The starting design is an antibody Fv paired with a DUF2969 domain-containing protein from Lacticaseibacillus, and it has no well-defined way of sitting on that target. Every structure and every verdict on binding here comes from computation, not experiment.

Target: MAKERNINITMDSVQRGGKTVSVLLDGKNEIGSIEPAGSKFAAFLIGEDAPQNFKSEDEAVNFLIAGYHLHRH

Starting design: VH: QVQLKESGPGILQPSQTLSLTCSFSGFSLSADDVAVSWIRQPSGKGLEWLAHIFEHDFKVYNPSLKSRLKISKDTSNNQVFLKITSVDTADTATYYCVQGIFDYWGQGTSVTVSS VL: DIVLTQSPGSLAVSLGQRATISCRASESVTSSGKRYLHWYQQKPGQPPKLLIYRASNRASGIPDRFSGSGSRTDFTLTINPVEADDVATYYCQQTTLLQVTFGAGTKLEIK

Positions are numbered sequentially along each chain, not by an antibody scheme. Each trial builds on the current lead, initially this design.

Trial 1 changes heavy-chain F to N at position 54 (CDR-H2) and I to K at position 101 (CDR-H3). Without a settled pose, neither has known contacts. The mutations compromise predicted affinity. Both replace hydrophobic side chains with polar ones, but the placement stays uncertain and neither can be blamed alone.

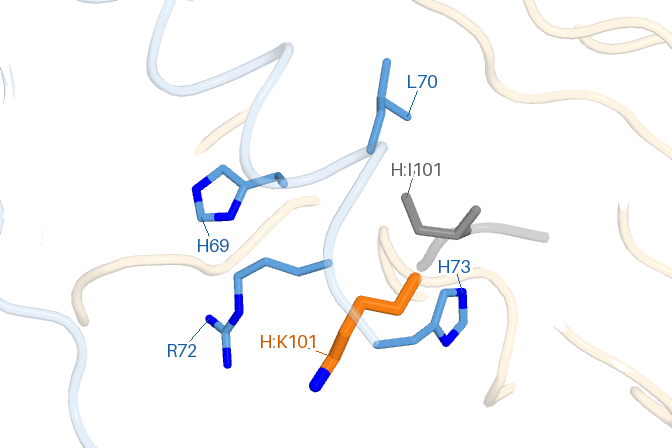
Heavy-chain I to K at position 101 with target H69, L70, R72 and H73; close-ups show old side chains gray, new ones orange and target residues blue. The close-ups each come from a single predicted structure, whose polar contacts are dashed; the discussion ignores those that don't recur across predictions.

Trial 2 makes heavy-chain D to T at position 32 (CDR-H1) and light-chain Y to E at position 36 (CDR-L1), again without known partners. In this variant, modelled recognition is poorer than in the current lead. No reliable pose emerges to explain why.

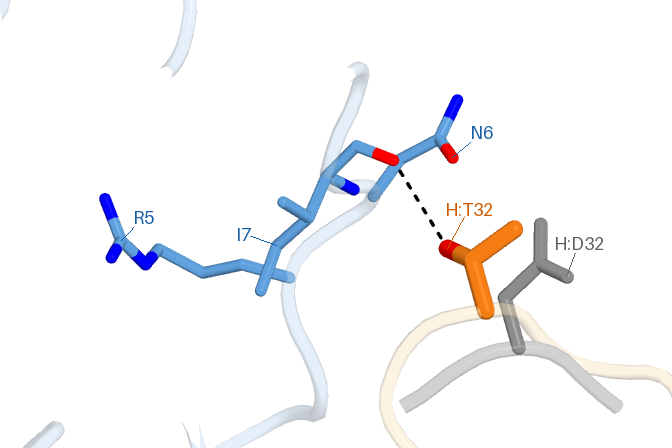
Heavy-chain D to T at position 32 with target R5, N6 and I7.

Trial 3 is light-chain T to K at position 95 (CDR-L3), whose contacts are also undefined. The binder bearing it is predicted to underperform the current lead. Lysine adds length and charge, but the docking is too uncertain to say which matters.

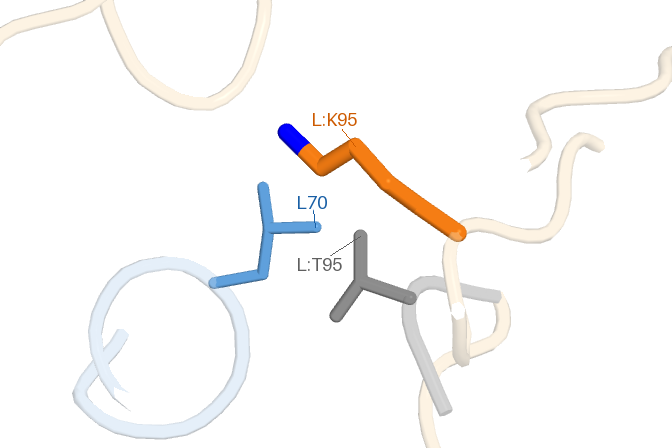
Light-chain T to K at position 95 with target L70.

Trial 4 takes light-chain Y to G at position 36, still with no assigned partner. With this applied, binding is expected to be reduced. The pose remains unresolved, though the result suggests that the tyrosine contributes something.

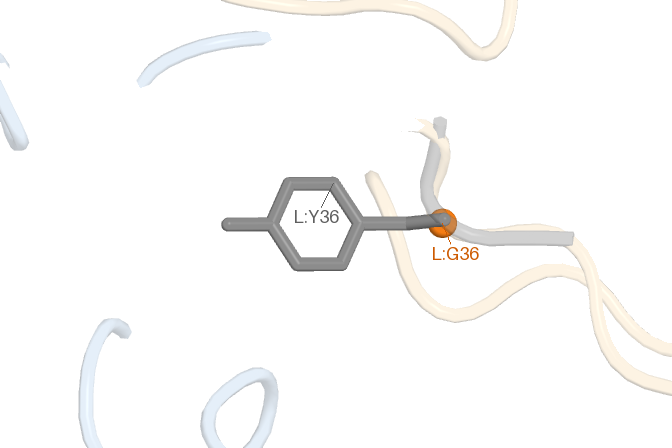
Light-chain Y to G at position 36, with the old binder laid onto the new pose and no target residue close enough to draw.

Trial 5 tries light-chain T to Y at position 30 (CDR-L1), another residue without known contacts. Against the current lead, the prediction comes out about even. The added ring does not settle the pose, and the starting design stays in front.

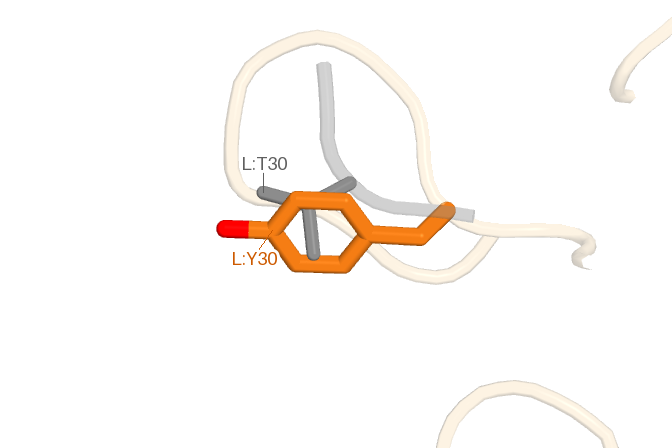
Light-chain T to Y at position 30, with no target residue close enough to draw.

Trial 6 is light-chain L to P at position 98 (CDR-L3), where the leucine has no dependable contacts. Here the mutation sharply raises predicted binding, and it is carried forward. A defined pose appears, with the proline resting against target F63, A66 and G67 on a helix. Alanine and glycine leave a shallow surface that probably suits a compact ring, and proline may also stiffen the loop in a useful shape.

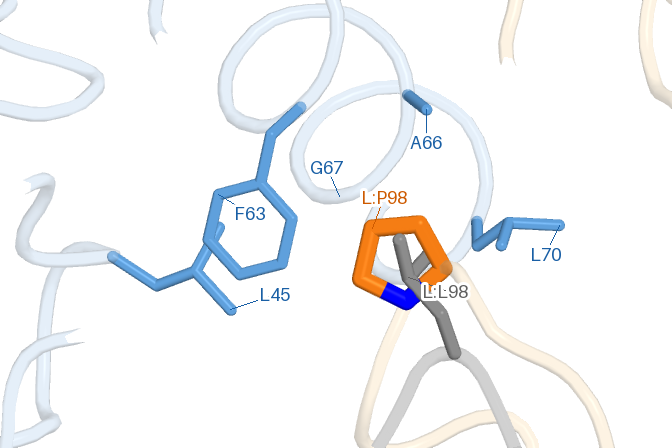
Light-chain L to P at position 98 with target L45, F63, A66, G67 and L70.

Trial 7 combines heavy-chain F to M at position 102 (CDR-H3) with light-chain Y to I at position 36. The phenylalanine grazes target L70, while the tyrosine lies against target H71 and hydrogen-bonds to its backbone. The mutations badly compromise predicted affinity. Neither replacement holds a steady contact. Heavy-chain D32 also loses contacts with target R5 and N6, although heavy-chain F58 reaches target N62 and light-chain K34 bonds to the target H71 backbone. Losing the tyrosine's ring and hydroxyl is a plausible cause, but the methionine may share the blame.

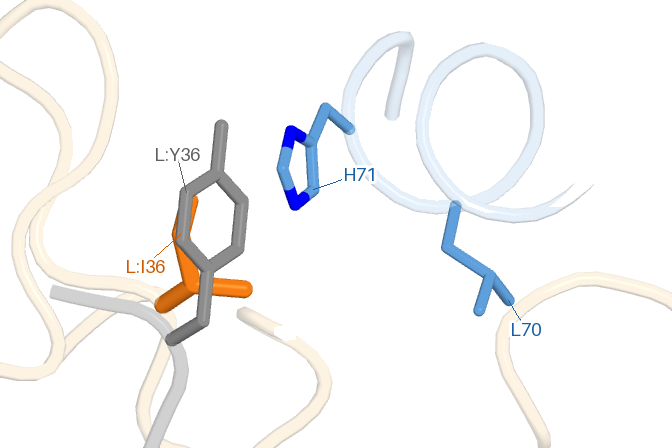
Light-chain Y to I at position 36 with target L70 and H71.

Trial 8 is heavy-chain F to S at position 54, where the ring covers target A66 and H69. In this variant, modelled recognition is far poorer than in the current lead. Serine only brushes target H69. Heavy-chain F58 picks up target N62, but heavy-chain D32 loses its hydrogen bonds to the backbone of target N6 and I7. The large nonpolar ring probably seats the heavy chain on the helix, helping neighboring loops reach their partners.

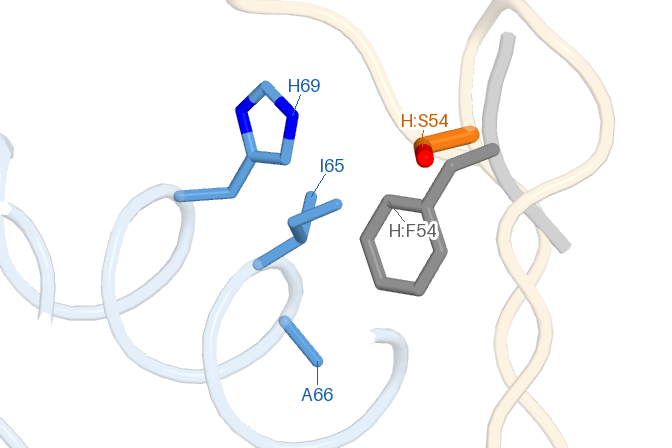
Heavy-chain F to S at position 54 with target I65, A66 and H69.

Trial 9 pairs heavy-chain I to G at position 101 with light-chain Y to V at position 36. The isoleucine touches target H73, and the tyrosine holds target H71. The binder bearing both is predicted to underperform the current lead by a wide margin. The defined pose disappears. Shrinking both side chains likely removes too much support around the target's C-terminal end, though their shares cannot be separated.

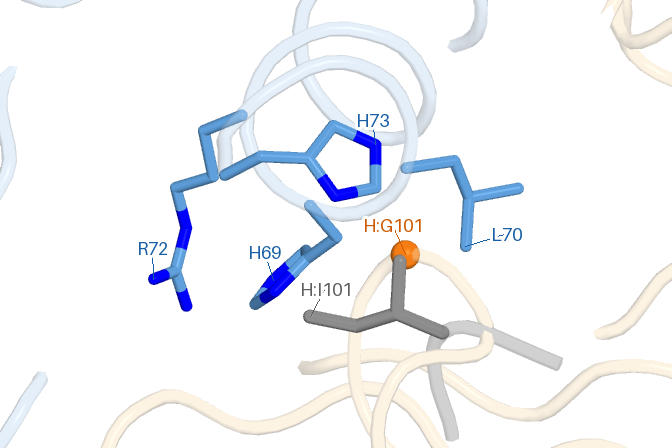
Heavy-chain I to G at position 101 with target H69, L70, R72 and H73.

Trial 10 is light-chain R to Q at position 54 (CDR-L2). The arginine leans on target H73 and hydrogen-bonds to its backbone. With this applied, binding is expected to be roughly maintained, and the lead keeps its arginine. Glutamine makes only glancing contact with target H73, so that bond at the very end of the chain seems to be worth little.

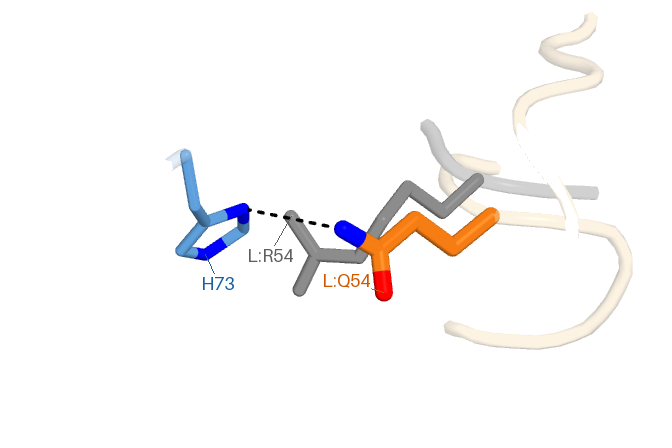
Light-chain R to Q at position 54 with target H73.

Trial 11 makes heavy-chain E to W at position 55 (CDR-H2) and light-chain S to N at position 31 (CDR-L1). The glutamate hydrogen-bonds to target H69, and the serine to target E48. Against the current lead, the prediction comes out better, and both mutations are kept.

Tryptophan lies over target I65 and H69. Asparagine retains the bond to target E48, adds bonds to target H71 and the I46 backbone, and fits against G47 and H71. Heavy-chain D33 now bonds to target H69 and H73, and heavy-chain A35 meets target H69, while heavy-chain D32 loses its bond to the target N6 backbone. Burying more of the helix and matching the polar loop with an amide could each help, but neither mutation is tested alone.

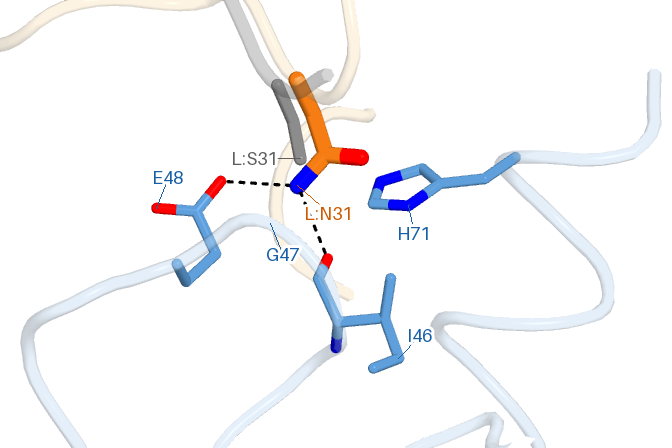
Light-chain S to N at position 31 with target I46, G47, E48 and H71.

Trial 12 is heavy-chain I to Y at position 101, where the isoleucine still contacts target H73. Here the mutation raises predicted binding and joins the lead. Tyrosine nestles among target H69, L70, R72 and H73 and hydrogen-bonds to the H69 backbone. Heavy-chain G100 gains a backbone bond to target H69, and light-chain Y53 meets target H73. In exchange, heavy-chain D33 lets go of target H73, and light-chain N31 of target G47. A broad ring with a hydroxyl appears to fit this helix end well, consistent with the setbacks in variants carrying lysine or glycine here.

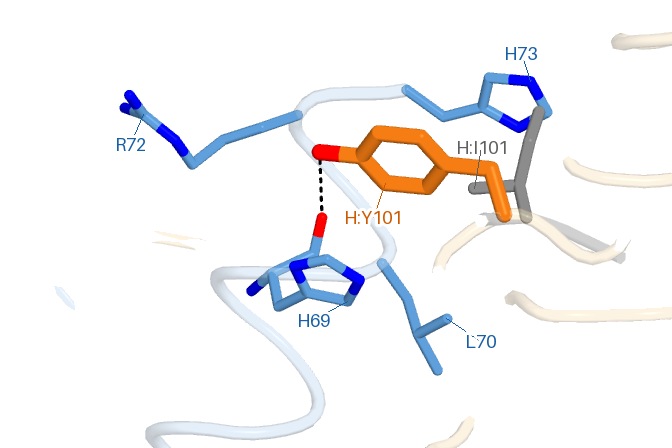
Heavy-chain I to Y at position 101 with target H69, L70, R72 and H73.

Trial 13 combines heavy-chain F to E at position 54 with light-chain Y to D at position 36. The old rings engage target A66 and H69, and target H71, respectively. The mutations severely compromise predicted affinity. No credible pose survives, probably because carboxylates are costly to bury where rings fit, although either change might be responsible.

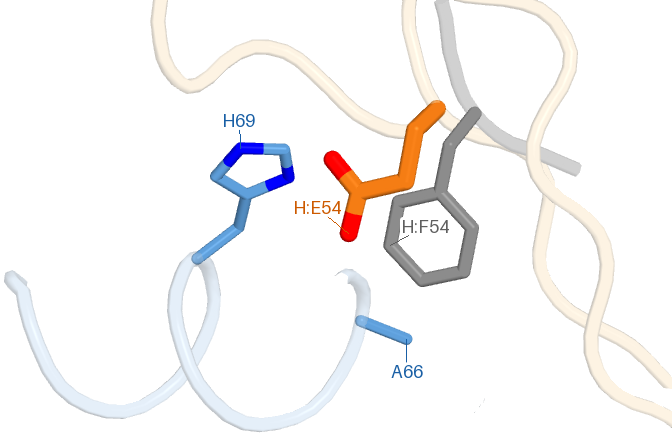
Heavy-chain F to E at position 54 with target A66 and H69.

Trial 14 is heavy-chain F to K at position 54 alone, again replacing the ring over target A66 and H69. In this variant, modelled recognition is much poorer than in the current lead. The pose is lost here too. With asparagine, serine, glutamate and lysine all appearing in losing designs, the likely requirement is nonpolar bulk rather than either charge.

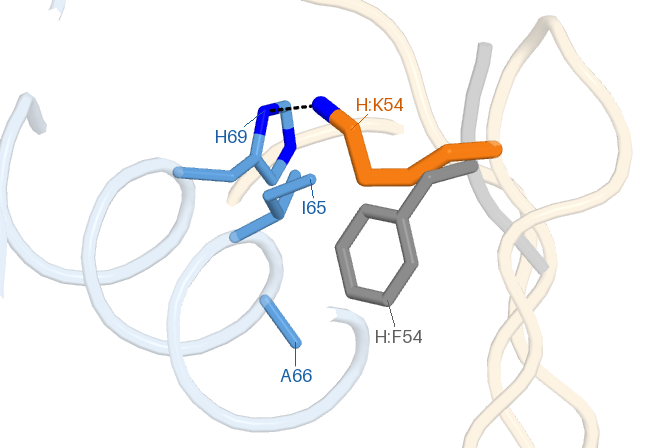
Heavy-chain F to K at position 54 with target I65, A66 and H69.

Trial 15 is light-chain T to Q at position 95, where threonine sits against target L70. The binder bearing it is predicted to fall far behind the current lead. Glutamine still touches target L70, but the pose shifts. On the heavy chain, D33 loses target I7, A35 loses target H69 and F58 loses target I65, while H56 gains contact with target N62 and the D33 backbone bonds to target H69. This spot may have little room for a longer side chain, which would also fit the lysine result.

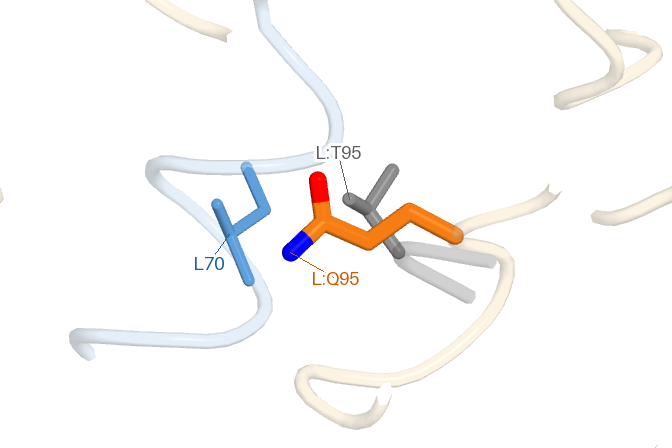
Light-chain T to Q at position 95 with target L70.

The best design overall is the one from trial 12, with a confidently modelled interface and far better predicted binding than the start. It carries light-chain L to P at position 98 and S to N at position 31, plus heavy-chain E to W at position 55 and I to Y at position 101.

Final design: VH: QVQLKESGPGILQPSQTLSLTCSFSGFSLSADDVAVSWIRQPSGKGLEWLAHIFWHDFKVYNPSLKSRLKISKDTSNNQVFLKITSVDTADTATYYCVQGYFDYWGQGTSVTVSS VL: DIVLTQSPGSLAVSLGQRATISCRASESVTNSGKRYLHWYQQKPGQPPKLLIYRASNRASGIPDRFSGSGSRTDFTLTINPVEADDVATYYCQQTTLPQVTFGAGTKLEIK

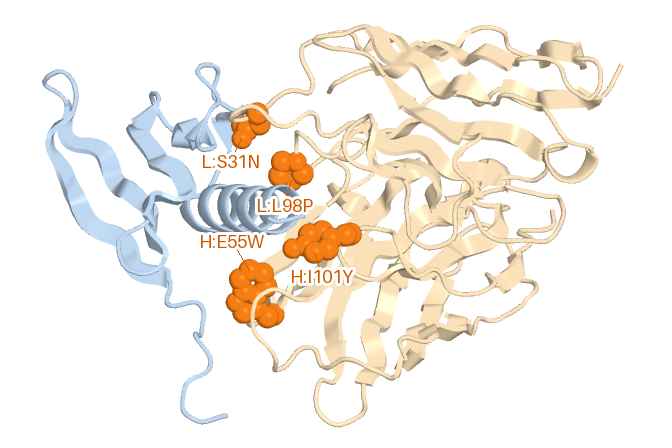
The final complex, with the target pale blue, the binder pale orange and side chains that differ from the start as orange spheres.

The predictions favor a binder that covers the target's C-terminal helix with rings and hydrogen-bonds to the backbone near its end. The clearest support is for proline at light-chain 98 against target F63, A66 and G67, phenylalanine at heavy-chain 54 over target A66 and H69, tyrosine at heavy-chain 101 around target H69 to H73, and short threonine at light-chain 95 beside target L70.

They also favor keeping tyrosine at light-chain 36 for target H71, since every variant replacing it does worse, though mostly alongside another mutation. Tryptophan at heavy-chain 55 over target I65 and H69, and asparagine at light-chain 31 by the target I46 to E48 loop, are supported as a pair. Heavy-chain D33 and K66 form modelled salt bridges with target R72 and E59, respectively, but their value is untested, while light-chain 54 tolerates glutamine. The changes to avoid are small or charged replacements at heavy-chain 54 and 101 or light-chain 36, and longer polar side chains at light-chain 95.